Client: The target is the nucleotide exchange factor GrpE from Thermithiobacillus.
Target sequence: MTDAKHAPGQEESQTPADAQSPEPQAAETAGAAGAAEGASTDWAAKAQENWELYLRARAELDNFQKRSQRQLEDAHKYAVERFARELLPVKDSLEMALAVEAGGAEGVAQLRQGVEMTLNMLNQVFDKFGIQVLDPLEQRFDPNHHQAIAAVESEGEPNRVLQVHQKGYLLSDRLLRPALVSVSKAAGASA
Starting minibinder sequence: SRSRRDDRRIIRAIFFFLFRYVLHLYRRAKKLAEDGDDDESVRFALRFLRQTLRRLRRIYRRFF

Here is the predicted structure of the unmutated complex.
């Protein structure tokens, strides 16, 4: 609430130039704190205190600006994230629509081609926003990015993804949703 | 600043282009189903295109 009285008159950028002040505080001729017992007031000590307050205020402003910039960047990232999460079911539905068999009547073939072109466009949008697909077939199970919904006995290496039931997605390094997978387990592991 | 306003314009343009294109595909699938060209395959695709449009309409109301 208390304003440091910056200016009867105009705001002045007196930092860091302590130029000769035309202020009536006798600064123009004395320069020293000897005028009118200003020595007991210690004019230099007051100037130092004001300078330190100025430096502290600058540091606080700089910290606020850095924090504000980071908050703006985070808010933008989260808005893109919310939009991206809503596009995931759209992509899923288009992929299911692509199950239309190739061949058949020319109208059906053109419909399938249109769905494929639409998916390609959506994939380009995902690339533009930094959305990475997680389609980890035959990869090692990663609990940070995958969710196992079944474990299937297999003669092969355990903890491998045998089937991807639903693709997962990352936005940069943030998980939008995990891939839903079936994983291998050693034969007789539960025995 | 510069990327935030531009991103919204780009997102809007992409969304409405996608929406118009899916709507076009839906109308074609519906016509094929009415003409009886490939009832099972077309009905399967029509189901998911209709679902896709429903989701796109929801996105529109929420973000635009």
């Amino acid at each position: 609430m208390t304003d440091a009285k910056h200016a009867p008159g105009q705001e002045e950028s007196q930092t860091p130039a302590d130029a000769q002040s035309p202020e009536p505080q006798a600064a123009e001729t004395a320069g020293a704190a000897g005028a009118a017992e200003g020595a007991s007031t210690d004019w230099a000590a007051k100037a130092q205190e004001n300078w330190e307050l100025y430096l502290r205020a600058r540091a606080e402003l700089d910290n606020f600006q850095k924090r504000s910039q980071r908050q703006l960047e985070d808010a933008h990232k989260y808005a893109v994230e919310r939009f991206a999460r809503e596009l995931l079911p759209v992509k899923d539905s288009l992929e299911m629509a692509l199950a239309v068999e190739a061949g058949g009547a020319e109208g059906v073939a053109q419909l399938r081609q249109g769905v494929e072109m639409t998916l390609n466009m959506l994939n380009q949008v995902f690339d533009k926003f930094g959305i990475q697909v997680l389609d980890p077939l035959e990869q090692r199970f990663d609990p940070n990015h995958h969710q196992a919904i079944a474990a299937v006995e297999s003669e092969g290496e355990p903890n491998r993804v045998l089937q991807v039931h639903q693709k997962g997605y990352l936005l940069s390094d943030r998980l939008l949703r995990p891939a839903l997978v079936s994983v291998s387990k050693a034969a007789g592991a539960s025995a | 600043s510069r990327s935030r306003r531009d991103d919204r314009r780009i997102i809007r343009a992409i969304f409405f282009f996608l929406f118009r294109y899916v709507l076009h595909l839906y109308r074609r699938a519906k016509k094929l189903a009415e003409d009886g060209d490939d009832d099972e395959s077309v009905r399967f695709a029509l189901r998911f295109l209709r679902q896709t449009l429903r989701r796109l309409r929801r996105i529109y109301r929420r973000f635009f």

Consultant: Every structure and every outcome discussed here is a model's prediction, not a laboratory measurement.

Client: Start with L18→A. L18 is in the binder's first helix, against the target's M121. Does the swap render the binder less effective at binding the target?

Consultant: Yes, less effective, by prediction. The template stays as it is. The mutant has no settled predicted pose, so there are no new contacts to read. Probably alanine's short side chain fills too little of the greasy space by M121.

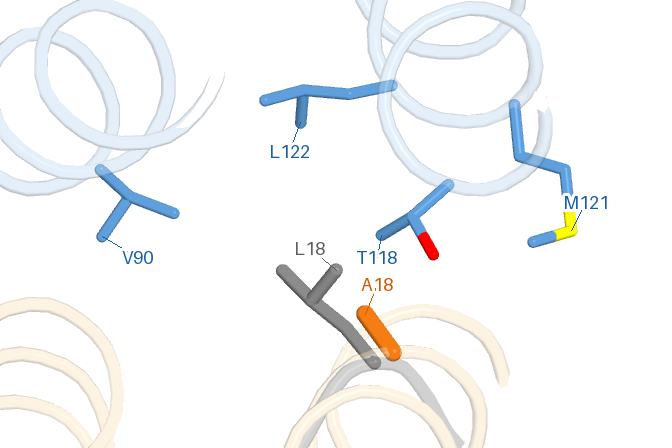
L18→A near target residues V90, T118, M121 and L122, with the old side chain gray, the new one orange and the target blue. The close-ups each come from a single predicted structure, whose polar contacts are dashed; only those that persist from model to model count as bonds in the text.

Client: Next, L25→Q, also in helix 1. L25 sits against L111, G114 and V115 of the target. Real talk, is that bad news for binding?

Consultant: No, good news: predicted binding rises by a large margin, and Q25 joins the template. Q25 keeps G114 and V115 but gives up L111. The binder's R28 now lies against L111 and hydrogen-bonds to the backbone of the target's Q110, while I14 gains F83 and I11 loses F129. A polar side chain may suit a spot that is only partly buried, though these modest shifts don't fully explain so large a gain.

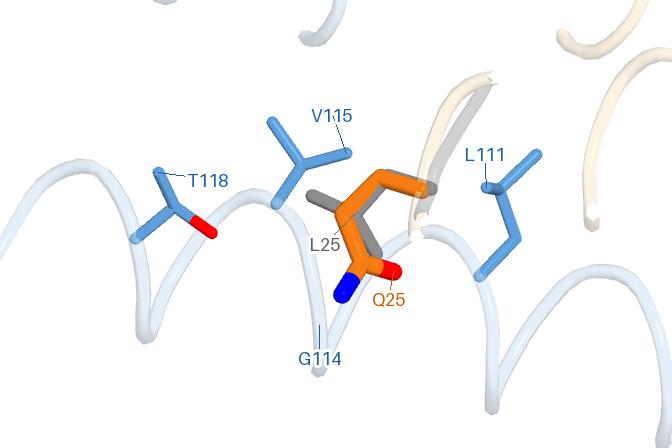
L25→Q beside target residues L111, G114, V115 and T118.

Client: Now helix 2: Q51→F. Q51 makes a hydrogen bond to the target's S93. Any binding benefit from losing it for an aromatic ring?

Consultant: No benefit, no harm, in the predictions. The template keeps Q51. F51 has only slight contact with S93, and phenylalanine's side chain can't hydrogen-bond as glutamine's does. Nearby, the binder's F44 picks up M96 and A99, which may make up for the lost bond.

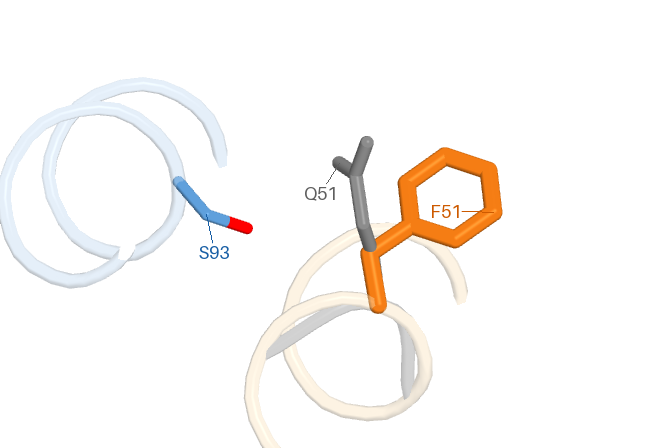
Q51→F beside target residue S93.

Client: Back to the start of helix 1, with D7→R. In the current template D7 only grazes the target's H76. Does reversing that charge make the binder less effective?

Consultant: No; it is predicted to be equally effective, so D7 stays. R7 reaches the target's A79 instead. Arginine's long side chain can lie along a small nonpolar residue, but one exposed contact seems to add little.

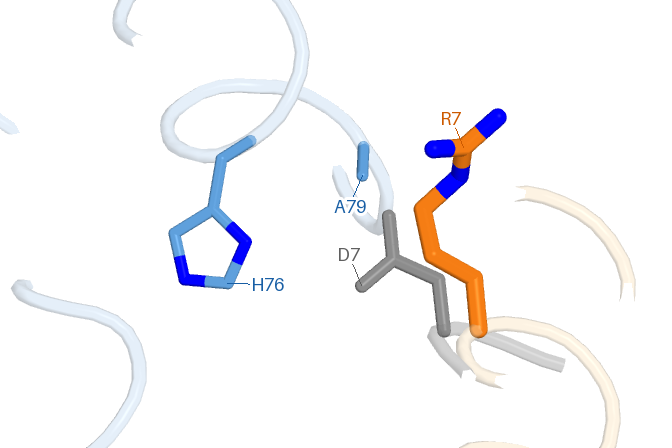
D7→R near target residues H76 and A79.

Client: D39→N, in the loop between the helices. D39 has faint contact with the target's G103 and V108. Is this one bad news?

Consultant: Yes, predicted binding suffers badly, and D39 stays in the template. N39 still brushes G103. Around it, the binder's S41 loses V100 and V42 loses V108, while F44 gains M96. The swap removes a negative charge at nearly constant size, so the charge may matter here, but the contacts don't account for so large a drop.

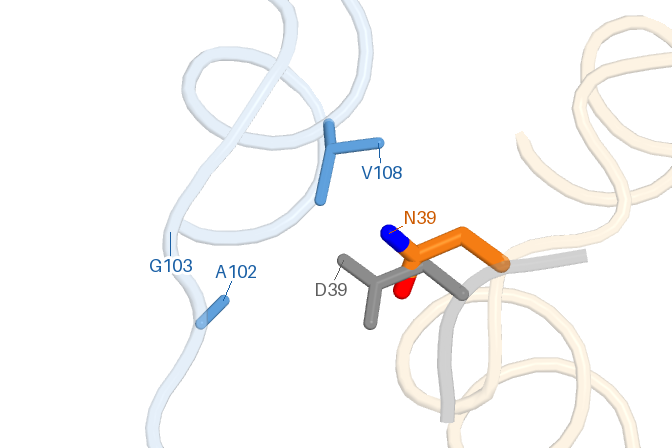
D39→N near target residues A102, G103 and V108.

Client: A triple mutant: V22→T and L32→I in helix 1, plus S41→G in helix 2. V22 lightly touches L94 and T118 of the target, L32 lies against G107, V108 and L111, and S41 meets V100 and A102. Any benefit?

Consultant: None. It's a liability, predicted far worse, and none of the three is kept. The model settles on no pose, so new contacts can't be described. One possible factor is glycine, which tends to loosen helices, but the three swaps came together and the blame can't be divided.

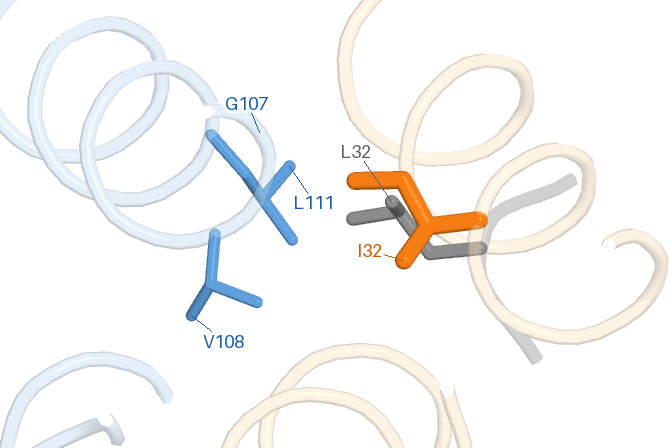
L32→I, one of the three swaps, near target residues G107, V108 and L111.

Client: Another triple: A29→I in helix 1, with L49→Y and R55→I in helix 2. A29 rests on the target's L111, L49 on V115, and R55 along P89 and V90. Less effective?

Consultant: Yes, far less effective, the model predicts, and the template is unchanged. Again there is no reliable pose. Isoleucine and tyrosine are bulkier than the alanine and leucine they replace, so crowding between the helices and the target is plausible. Which swap does the damage remains unknown.

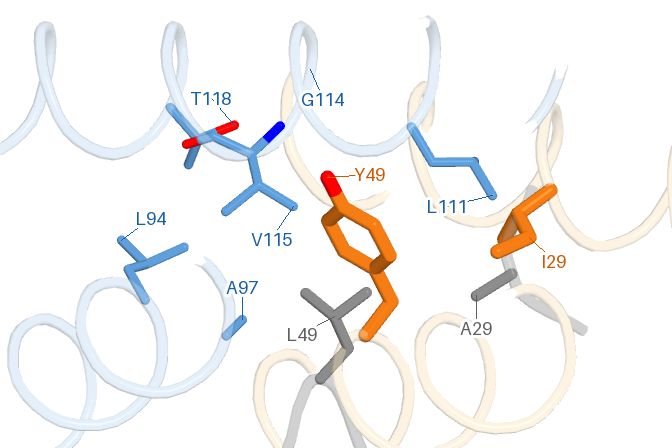
L49→Y and A29→I near target residues L94, A97, L111, G114, V115 and T118.

Client: S3→N, near the binder's first residues. S3 makes slight contact with the target's H76. Bad news?

Consultant: It's neutral news: predicted binding barely moves, and S3 stays. N3 has no lasting contact with the target. One small polar residue replaces another at the edge, where there is little to lose.

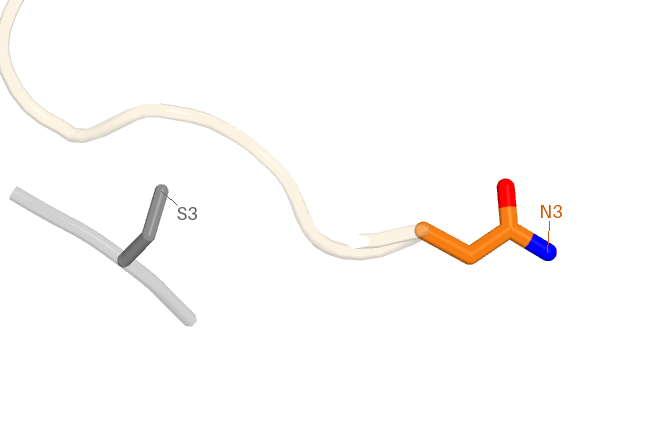
S3→N, with the old binder laid onto the new pose and no target residue close enough to be drawn.

Client: D7→I and I11→E in helix 1, with A45→F in helix 2. D7 grazes the target's H76, I11 sits on F83, and A45 lightly touches A97 and L111. Any benefit from this set?

Consultant: No benefit, no harm, as predicted. The template carries none of them forward. I7 meets the target's A79, and E11 stays on F83. F45 spreads over A97, V100, L111, R112 and V115. The binder's S41, F44 and F64 also gain V108, A97 and F83 respectively, but F15 loses F83, L32 loses V108 and E40 loses V100. The large ring's added contact may be paid for by those losses.

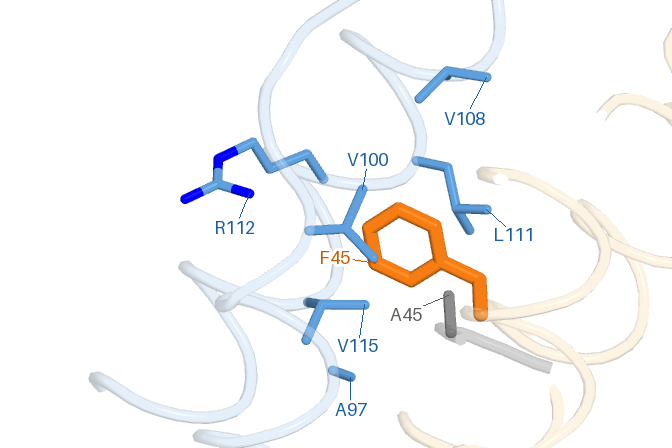
A45→F, one of the three swaps, among target residues A97, V100, V108, L111, R112 and V115.

Client: F15→L, in helix 1. F15 lies against the target's F83. Does losing the ring weaken the binder?

Consultant: No; equally effective, by prediction, and F15 remains. L15 still rests on F83. The binder's L18 gains L122 and L49 gains A97, while F63 gives up E86. Both side chains are greasy, so either can plausibly cover F83.

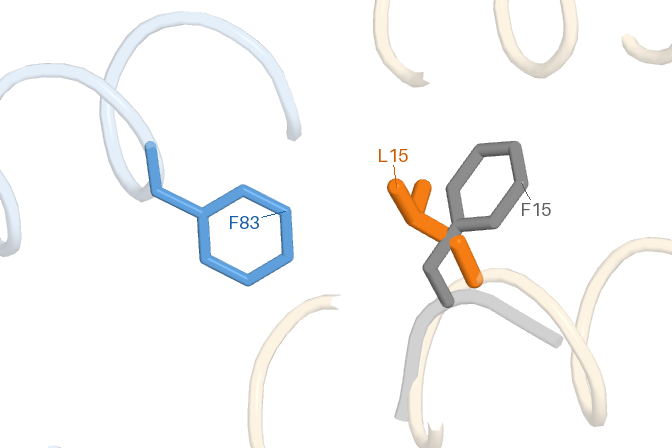
F15→L beside target residue F83.

Client: F17→H, also in helix 1. F17 sits on the target's M121. Real talk, is histidine bad news there?

Consultant: Neutral news, according to the model, and the template keeps F17. H17 holds the same contact with M121. Histidine is more polar but still has a flat aromatic ring, which may be enough.

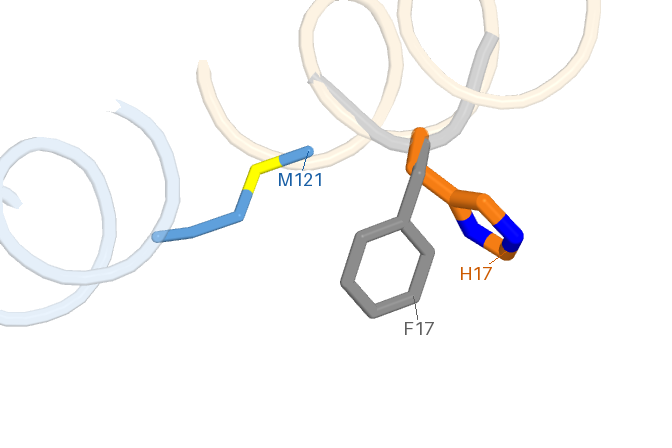
F17→H beside target residue M121.

Client: S41→F, at the start of helix 2. S41 touches V100 and A102 of the target. Any benefit from a big ring?

Consultant: Neither benefit nor harm is predicted, so S41 stays. F41 keeps both contacts and adds L98, V108, L111 and R112, and the binder's D39 gains V108. Further along, L49 loses V115, Q51 loses its hydrogen bond to S93, and T52 loses L94. The gain in greasy contact seems offset by what slips elsewhere.

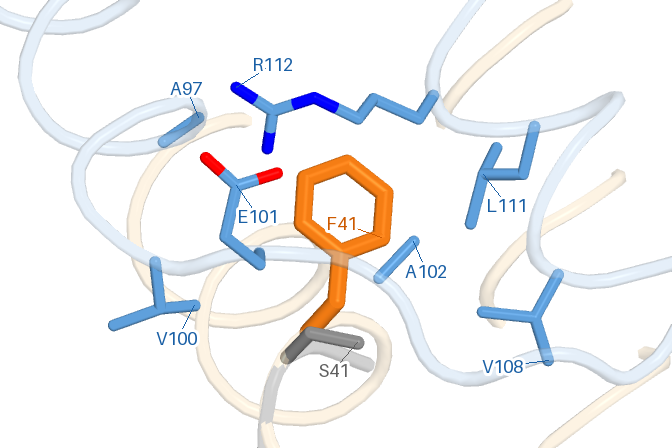
S41→F among target residues A97, V100, E101, A102, V108, L111 and R112.

Client: Three in helix 1: D7→R, I11→E and Y21→S. D7 grazes the target's H76, I11 sits on F83, and Y21 on T118. Does the set make the binder less effective?

Consultant: No, more effective: a clear predicted improvement. R7, E11 and S21 all enter the template. R7 lies against the target's A79 and V80, E11 stays on F83, and S21 stays on T118. The binder's F15 and I59 both lose F83, so contacts alone don't explain the gain. Perhaps polar side chains suit this partly exposed face. D7→R was neutral alone; the other two haven't been tested singly, so the credit stays shared.

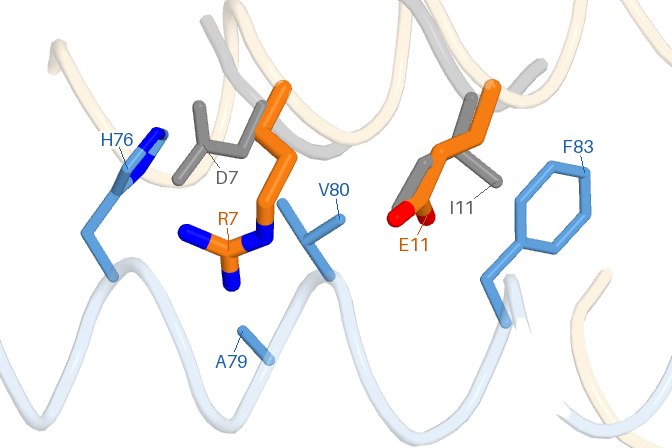
I11→E and D7→R near target residues H76, A79, V80 and F83.

Client: From that new template, S21→E. S21 touches the target's T118. Bad news?

Consultant: Neutral news: the prediction is about level, and S21 stays. E21 keeps the T118 contact. Both residues are polar, and the added charge seems to cost nothing here.

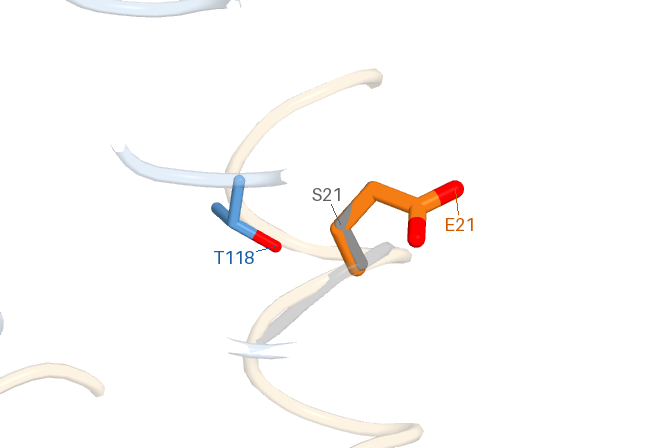
S21→E beside target residue T118.

Client: E11→D and L32→D in helix 1, with R62→L in helix 2. E11 sits on the target's F83, and L32 on G107, V108 and L111. R62 forms a salt bridge with E86, despite the like charge of R82 close by. Any benefit?

Consultant: None. It's a liability, predicted far worse, and all three are dropped. No dependable pose emerges. A charged aspartate fits poorly among V108 and L111, and leucine can't form the salt bridge to E86. Either could contribute, but the trial doesn't separate them.

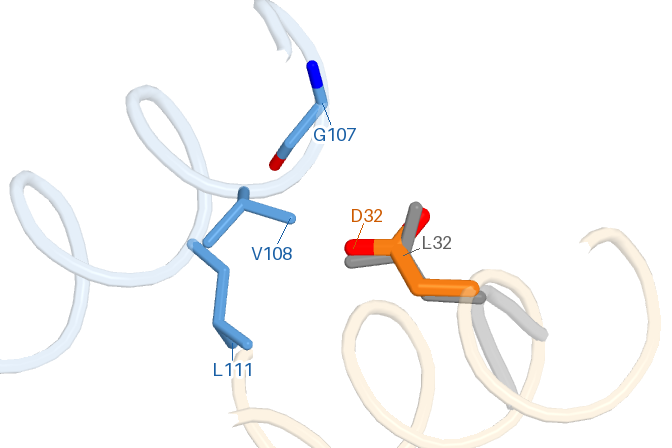
L32→D, one of the three swaps, laid onto the earlier design's pose near target residues G107, V108 and L111.

Client: So which design finishes best?

Consultant: The template with D7→R, I11→E, Y21→S and L25→Q, predicted to be far better than the starting binder.
Final binder sequence: SRSRRDRRRIERAIFFFLFRSVLHQYRRAKKLAEDGDDDESVRFALRFLRQTLRRLRRIYRRFF

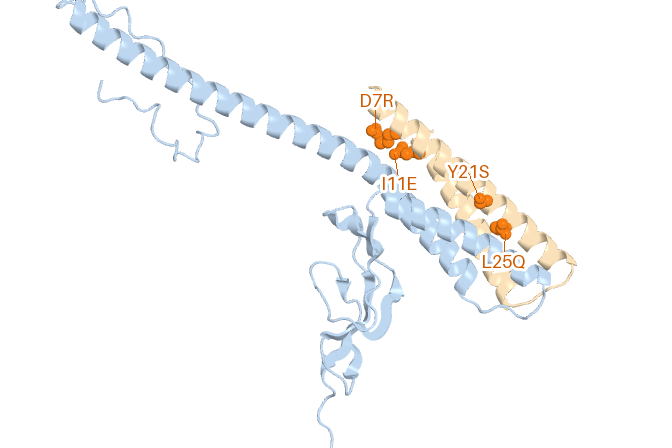
The whole final complex, with the target pale blue, the binder pale orange and the side chains that differ from the start shown as orange spheres.

Client: What does this target want from a binder?

Consultant: The predictions favor two helices with a greasy core and a more polar rim. In helix 1, keep leucine at 18, near the target's M121 and L122; alanine there is predicted to be worse. Keep L32 against G107, V108 and L111 too, with some doubt, since isoleucine and aspartate failed only in company. Positions 15 and 17 need something greasy or aromatic over F83 and M121, and accept more than one choice.

Polar side chains do well at 25, beside G114 and V115, where glutamine brings the clearest single gain. Serine or glutamate serves at 21, by T118. Arginine at 7 and glutamate at 11 belong to a winning set, without proof that either drives it.

In helix 2, keep R62 facing E86, and leave A29, L49 and R55 alone, as changing all three together is predicted to be ruinous. Leave D39 in the loop, even though its contacts don't show why. Avoid trimming L18, and don't expect big rings at 41, 45 or 51 to help: more contact there brought no predicted gain.